The target is a DUF3786 domain-containing protein from Thermocladium, and the sequence used here may be a single domain of it. Its binding site is mostly helical, with a strand and some loop residues contributing, and combines nonpolar and charged side chains. The binder is a 63-residue minibinder that meets the site with two helices and the loop between them.

Target sequence: MSLLYFDIDEIKAQCDMNYSNYSENGVNYVPCRYSAPGIIRALPYLLKYLGLRASDAGKMVESRFGRIMIKAENDELILWISTDAMQMGFSTGEVARQVALVTRGLLLCLE

Starting binder: PSSEEIRAFIKKLKREKDKYSPSESRRVVEAAVEVYVNLHFPGLSEEEKERLIRELAEEILRD

In silico complex, binder last:
Amino acid sequence: MSLLYFDIDEIKAQCDMNYSNYSENGVNYVPCRYSAPGIIRALPYLLKYLGLRASDAGKMVESRFGRIMIKAENDELILWISTDAMQMGFSTGEVARQVALVTRGLLLCLE
Amino acid sequence: PSSEEIRAFIKKLKREKDKYSPSESRRVVEAAVEVYVNLHFPGLSEEEKERLIRELAEEILRD
Repeated sequence: MSLLYFDIDEIKAQCDMNYSNYSENGVNYVPCRYSAPGIIRALPYLLKYLGLRASDAGKMVESRFGRIMIKAENDELILWISTDAMQMGFSTGEVARQVALVTRGLLLCLE
Repeated sequence: PSSEEIRAFIKKLKREKDKYSPSESRRVVEAAVEVYVNLHFPGLSEEEKERLIRELAEEILRD
């Protein structure tokens, strides 16, 4: 079990796939970080994409991929993907990649 | 936005989508178009925005 690194264009992503080390409210999760120039501008649109309200930023709440948390911190986007995603038929790596792809699309418009 | 600005946006995304697989291109394009419409057409109804998003994304993904 190890860190997963991947890039989508200028977005650099890092996820800790050892979800047994991370728990919130009795649910394990994969923490991910995304960095790119101006990436935090994407946050309001990512919340909408996930079906969340602006007030849900930083809270672990139900989404289209199971329980998820997204927030901006230190010029990065922080994403927690709960293991609920697997029960809905998504690997956590797949969710991490889909969020990064959507983020890339958002940044292309916002640049 | 002017017609020229919209065409430039379409052209930019047509180039950028080629970096990705077809399913990934769809994700990138749909996200970009949604932002574009919300930024540049804030006075449209939600129904009109959804229609415009669909039409622009379809135009960009054609080819």

All structures and binding effects described here are computed predictions, and none is measured. Each candidate makes one or more substitutions in the running best binder, initially the starting design, and is compared with it.

Candidate 1 changes glutamate 16 to aspartate, in the first helix, and is predicted to weaken binding greatly. Glu16 forms a salt bridge with the target's Arg104 and lies against Leu108, though it is also near the like-charged Asp9. Aspartate keeps the charge but is one carbon shorter. In this model it misses the salt bridge and only grazes Leu108, which may explain the loss.

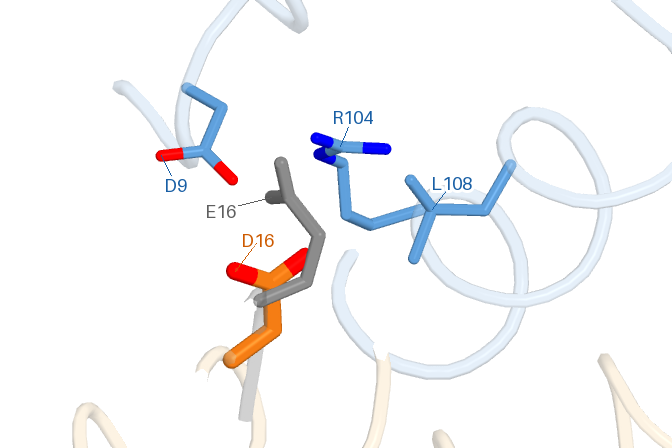
Glutamate 16 to aspartate, with the old side chain in gray, the new one in orange and the target's Asp9, Arg104 and Leu108 in blue. Here and below, any dashes link polar atoms that lie close in one sampled model; the text follows the consensus of the predictions, so the two can differ.

Candidate 2 combines glutamate 24 to alanine with arginine 27 to glutamate, both in the second helix, and predicted binding is much weaker. Glu24 pairs with the target's Arg97, Arg27 hydrogen bonds to Gln98 while sitting near the like-charged Arg64, and both rest on Leu101. The variant cannot be placed reliably on the target, so its contacts are unknown and neither substitution can be singled out.

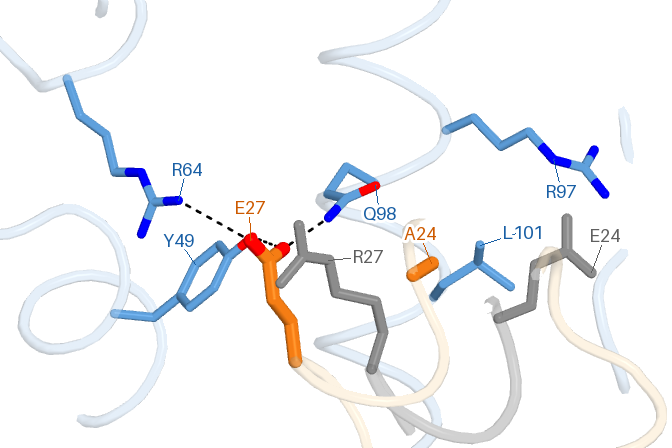
Glutamate 24 to alanine and arginine 27 to glutamate, with the target's Tyr49, Arg64, Arg97, Gln98 and Leu101.

In candidate 3, lysine 12 to leucine is predicted to weaken binding sharply. From the first helix, Lys12 donates a hydrogen bond to the backbone of the target's Leu108 and forms a salt bridge with Glu111. Leucine's side chain can do neither and hardly reaches Leu108. The binder's Leu39 gains contact with the target's Tyr45, but its Phe9 and Tyr20 lose their packing on Cys109 and Leu101, respectively.

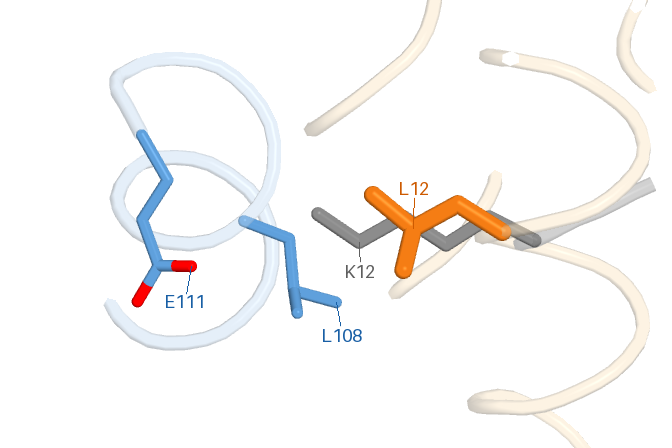
Lysine 12 to leucine, beside the target's Leu108 and Glu111.

Candidate 4, lysine 19 to serine in the first helix, is predicted to weaken binding. Lys19 forms a salt bridge with the target's Asp9, while short, neutral serine only brushes that residue. Losing the bridge apparently outweighs any relief from removing a positive charge near the target's Arg104.

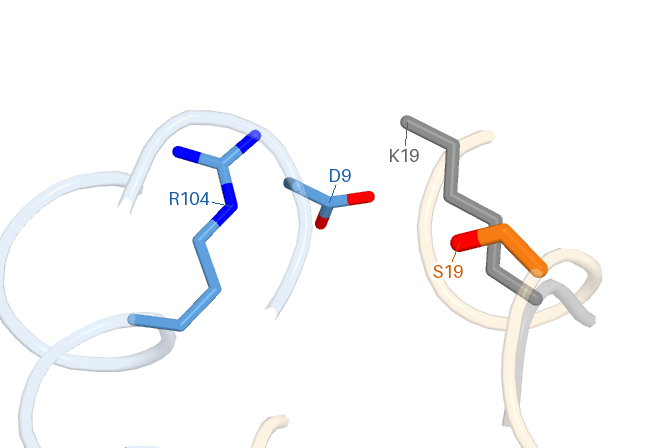
Lysine 19 to serine, with the target's Asp9 and Arg104.

Tyrosine 20 to glutamate and valine 28 to isoleucine make up candidate 5, for which the model predicts far weaker binding. Tyr20, in the loop, covers the target's Ile8 and Leu101, and Val28 meets Leu101 from the second helix. No dependable binding arrangement emerges for the variant. A charge could be unwelcome on this nonpolar patch, or isoleucine could crowd it, but the two effects cannot be separated.

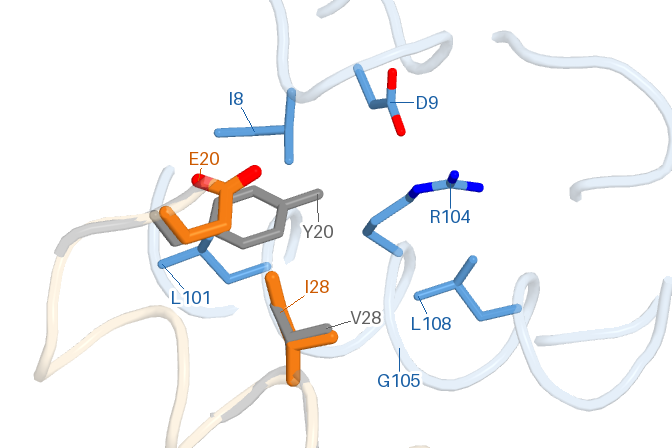
Tyrosine 20 to glutamate and valine 28 to isoleucine, laid onto the earlier design's pose near the target's Ile8, Leu101 and Arg104.

Candidate 6 takes alanine 31 to lysine, and predicted binding weakens greatly. Ala31, in the second helix, sits against the target's Val102. Lysine touches both Val102 and Leu101, but the whole binder shifts. New contacts form with the target's Leu4 and Tyr49, while the binder's Leu13 leaves Leu108 and its Lys19 loses the bridge to Asp9. A long, charged side chain probably cannot fit here without displacing the helices.

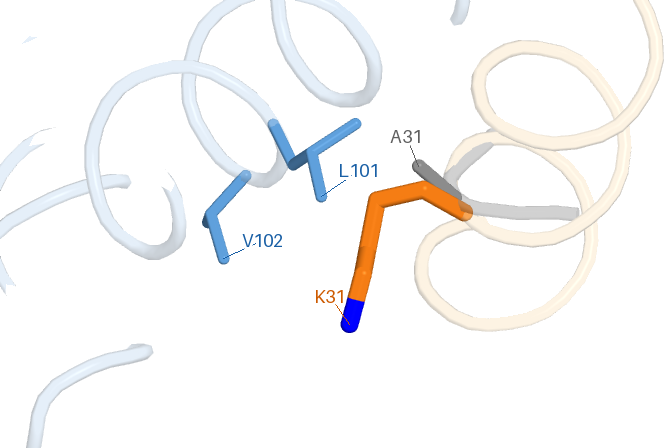
Alanine 31 to lysine at the target's Leu101 and Val102, with the old binder laid onto the new pose.

Candidate 7 pairs lysine 19 to serine with glutamate 24 to tyrosine and is predicted to weaken binding severely. The substitutions remove the charges that pair with the target's Asp9 and Arg97, and the variant's placement is too uncertain to read contacts from. Ser19 alone had a smaller cost, so Tyr24 probably adds to it, through lost charge or added bulk.

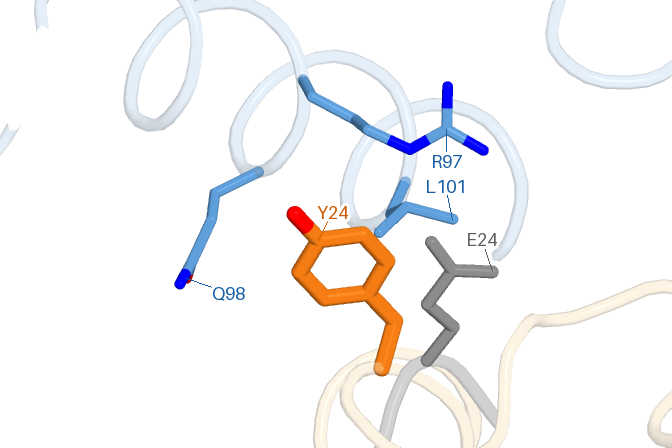
Glutamate 24 to tyrosine, laid onto the earlier design's pose beside the target's Arg97, Gln98 and Leu101.

Candidate 8, asparagine 38 to glutamate in the second helix, is predicted to strengthen binding. Asn38 only skims the target's Lys48, whereas the longer, negatively charged glutamate forms a salt bridge with it. That pairing is the likely benefit, even though the bridge between the binder's Lys12 and the target's Glu111 disappears. This candidate becomes the running best, and Glu38 is carried forward.

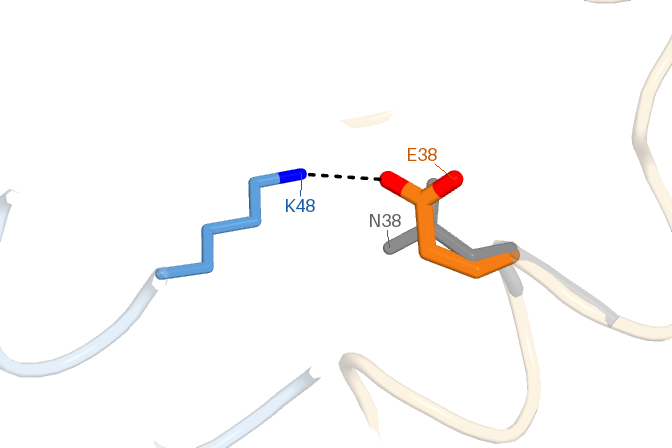
Asparagine 38 to glutamate, next to the target's Lys48.

With arginine 27 to glutamate and tyrosine 36 to glutamate, candidate 9 is predicted to bind much more weakly. Arg27 hydrogen bonds to and lies along the target's Gln98, and Tyr36, in the second helix, rests on Cys109. Both glutamates make only glancing contact. The binder's Glu38 gains packing on the target's Tyr45, but the first helix loses its salt bridges to Arg104 and Asp9. Carboxylates seem poorly matched to these uncharged surfaces, though each one's share is unknown.

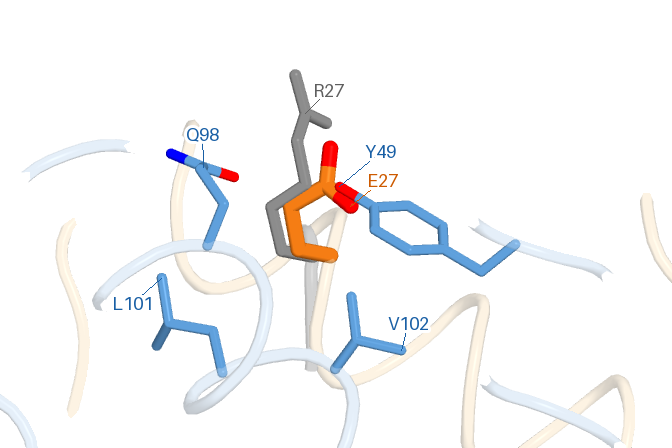
Arginine 27 to glutamate, with the target's Tyr49, Gln98, Leu101 and Val102.

Candidate 10 changes leucine 13 to tyrosine in the first helix, and a large weakening of binding is predicted. Leu13 lies against the target's Leu108. Tyrosine instead presses on Gly105 and hydrogen bonds to its backbone, while the binder's Tyr36 comes off the target's Cys109. The ring may be too bulky for the space between the binder's helices and the target.

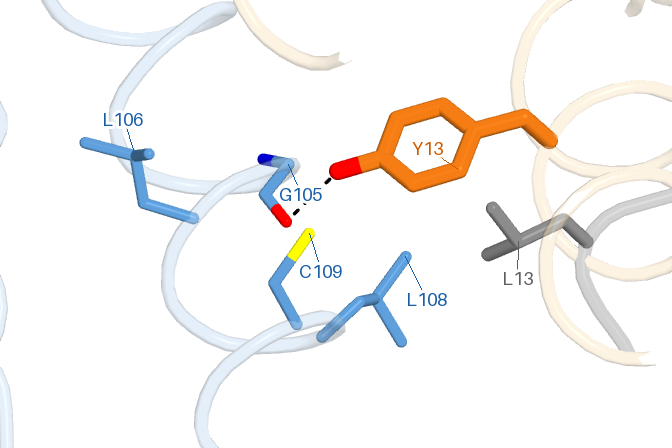
Leucine 13 to tyrosine, among the target's Gly105, Leu106, Leu108 and Cys109.

Candidate 11 makes two substitutions in the second helix, glutamate 34 to arginine and tyrosine 36 to phenylalanine, and leaves predicted binding about the same. Glu34 scarcely meets the target's Lys48, and arginine finds no lasting partner. Phenylalanine keeps the packing on Cys109, suggesting that the hydroxyl is dispensable. The binder's Lys12 regains the target's Glu111, while its Tyr20 loses Leu101. Neither substitution is kept.

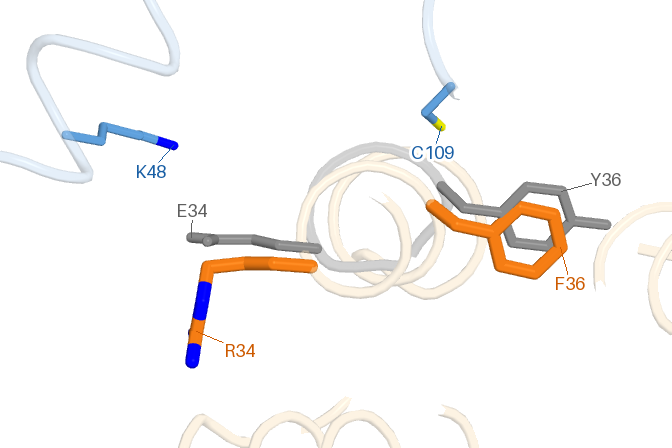
Glutamate 34 to arginine and tyrosine 36 to phenylalanine, with the target's Lys48 and Cys109.

Candidate 12, lysine 19 to leucine, is predicted to weaken binding. The salt bridge to the target's Asp9 goes, and leucine makes no stable contact in its place. The binder's Ala31 also loses a contact with the target's Leu106. Since a small polar residue and a larger nonpolar one both fall short at position 19, the positive charge is probably what matters.

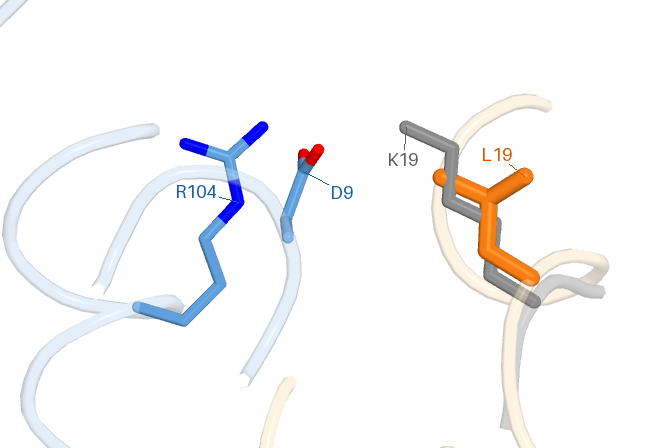
Lysine 19 to leucine, near the target's Asp9 and Arg104.

For candidate 13, leucine 13 to phenylalanine, the prediction is much weaker binding. Phenylalanine still meets the target's Leu108, and the binder's Tyr20 gains a hydrogen bond to Asp9, but its Glu16 loses the bridge to Arg104. This ring has no hydroxyl, which points to aromatic bulk as the difficulty it shares with tyrosine.

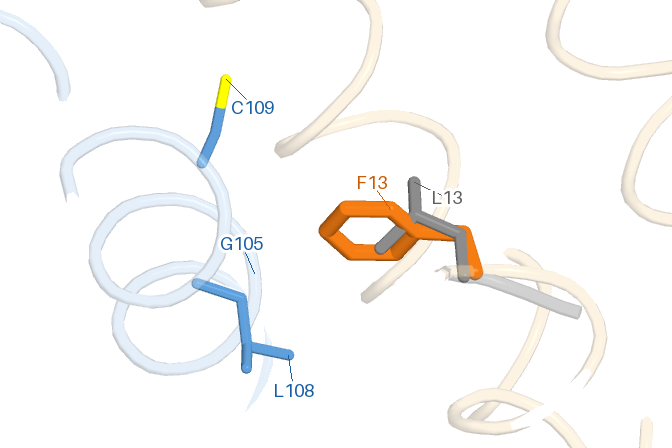
Leucine 13 to phenylalanine, with the target's Gly105, Leu108 and Cys109.

Candidate 14 changes arginine 27 to isoleucine and is predicted to strengthen binding. Arg27 engages the target's Gln98 through a hydrogen bond and packing. Isoleucine gives up the bond but keeps the packing and extends it to Leu101 and Val102. A branched hydrocarbon likely suits this largely nonpolar patch better than a flexible, charged chain. Ile27 joins Glu38 in the running best.

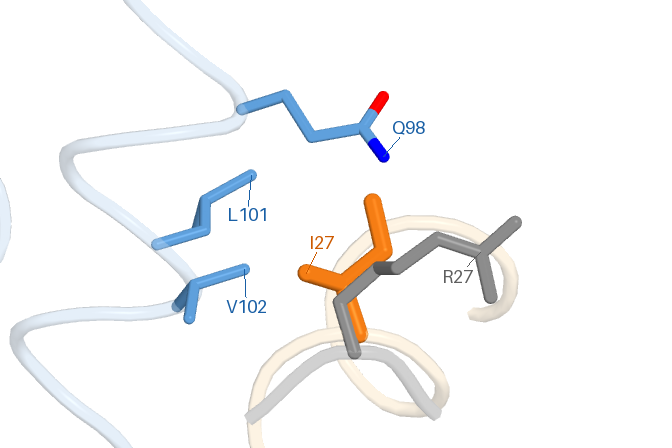
Arginine 27 to isoleucine, with the target's Gln98, Leu101 and Val102.

Candidate 15 tries leucine 13 to tyrosine on this new background, and predicted binding falls steeply. Leu13 now touches the target's Leu108 only lightly, while tyrosine packs against it and hydrogen bonds to the backbones of Gly105 and Cys109. The binder's Tyr20 also gains a bond to the target's Asp9, and its Ala31 loses contact with Gly105. The added contacts do not explain the result, but crowding would fit every aromatic variant at position 13.

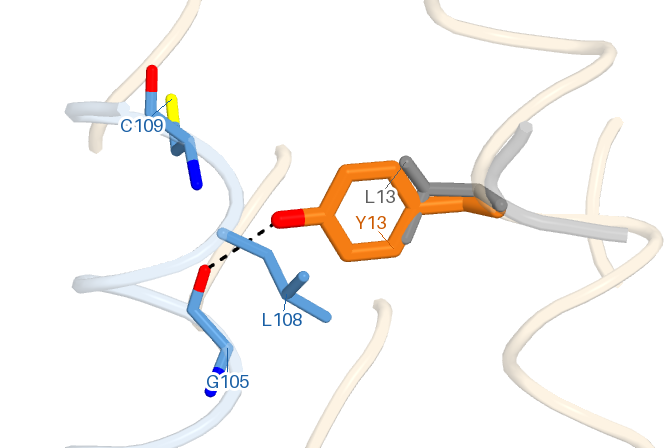
Leucine 13 to tyrosine, beside the target's Gly105, Leu108 and Cys109.

Alanine 32 to glycine and valine 35 to leucine, both in the second helix, form candidate 16, which is predicted to strengthen binding. Ala32 rests on the target's Gly105, which glycine only grazes. Leu35 meets the same target residues as valine, namely Tyr45, Leu106, Cys109 and Leu110, and may fill the space among them better. The binder's Leu13 and Tyr20 settle onto the target's Leu108 and Ile8, respectively, while its Ala31 leaves Leu106. This comparison cannot credit either substitution alone, and both enter the running best.

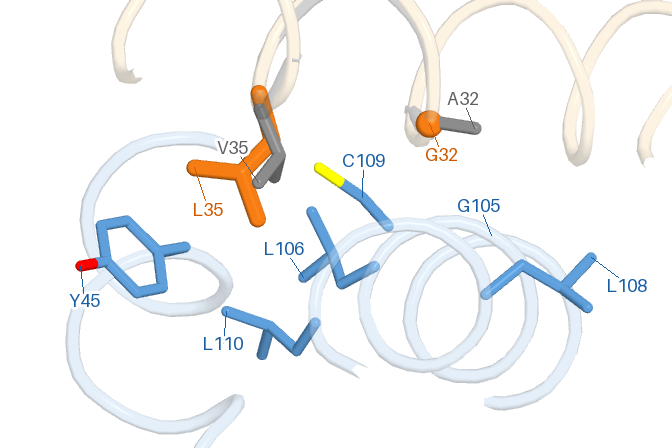
Alanine 32 to glycine and valine 35 to leucine, with the target's Tyr45, Gly105, Leu106, Leu108, Cys109 and Leu110.

Candidate 17 revisits glutamate 16 to aspartate, and predicted binding is essentially unchanged. Here aspartate retains both the salt bridge to the target's Arg104 and the packing on Leu108, which it lost in candidate 1. The shorter acid seems adequate when the rest of the binder holds it within reach. The running best keeps Glu16.

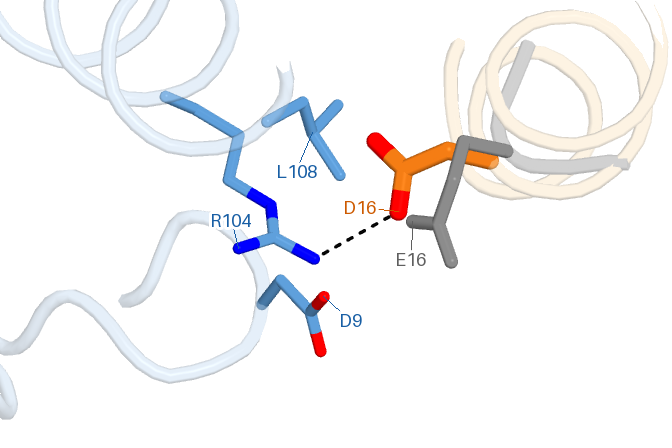
Glutamate 16 to aspartate, with the target's Asp9, Arg104 and Leu108.

In candidate 18, tyrosine 36 to threonine is predicted to weaken binding greatly. Tyr36 covers the target's Cys109, which the small threonine can hardly reach. Together with the tolerated phenylalanine and the poor showing of the pair containing Glu36, this suggests that the position needs a large ring.

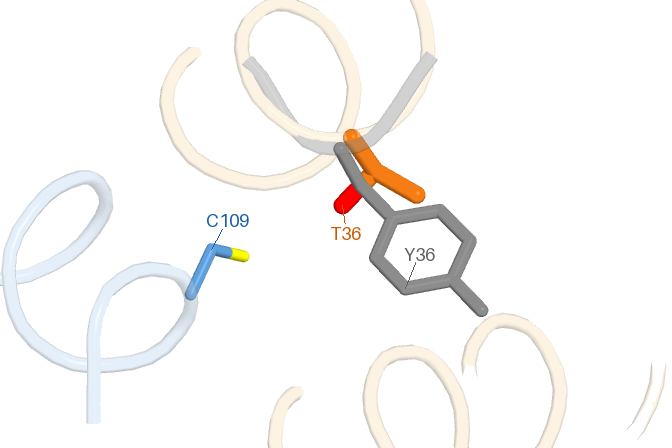
Tyrosine 36 to threonine, beside the target's Cys109.

Candidate 19 returns leucine 35 to valine while keeping Gly32, and binding is predicted to be far weaker. Both side chains touch the target's Tyr45, Leu106, Cys109 and Leu110, so the difference presumably lies in how closely they fit. Leucine is therefore important alongside Gly32, and glycine alone does not account for the gain in candidate 16. Whether glycine helps at all remains open, since Leu35 is never tested with Ala32.

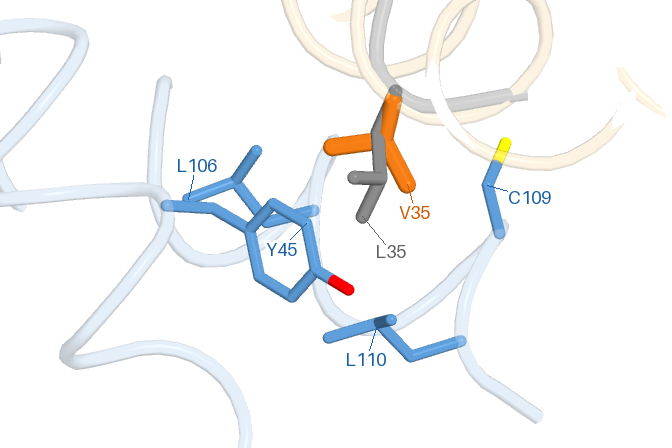
Leucine 35 to valine, among the target's Tyr45, Leu106, Cys109 and Leu110.

The overall best is candidate 16, which differs from the start by Ile27, Gly32, Leu35 and Glu38. Its interface is modelled with confidence, and it is predicted to bind much more strongly than the starting design.

Final binder: PSSEEIRAFIKKLKREKDKYSPSESRIVVEAGVELYVELHFPGLSEEEKERLIRELAEEILRD

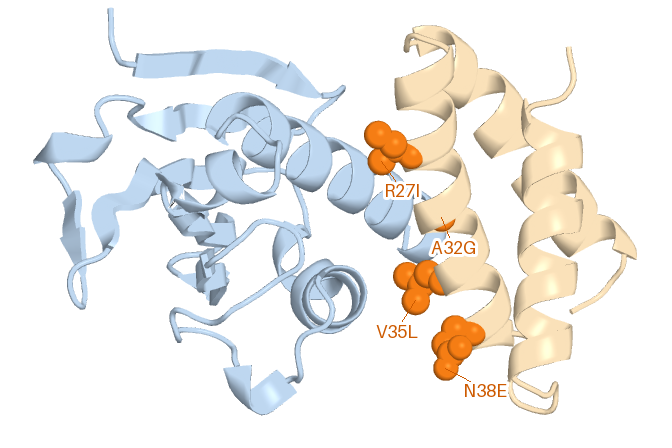
The whole final complex, with the target in pale blue, the binder in pale orange and the side chains that differ from the start as orange spheres.

For this target, the predictions favor a closely fitted nonpolar core. They prefer leucine at binder position 35 against the target's Tyr45, Leu106, Cys109 and Leu110, and isoleucine at 27 over Gln98, Leu101 and Val102. Binder position 36 suits an aromatic ring on the target's Cys109, position 13 a leucine beside Leu108, and position 31 a small alanine against Val102. The binder's Phe9, Tyr20, Val28 and Leu39 complete the packing, though none is tested alone.

Around that core, the predictions favor matched polar partners: binder Glu38 for the target's Lys48, Lys19 for Asp9, and Lys12 for the backbone of Leu108. An acid at binder position 16 should reach the target's Arg104, which glutamate does more dependably than aspartate. The binder's Glu24, opposite the target's Arg97, also looks worth keeping, although that evidence comes only from paired substitutions. The predictions argue against aromatic rings at binder position 13, a long charged residue at 31, smaller side chains at 35 or 36, and uncharged replacements for Lys12 or Lys19.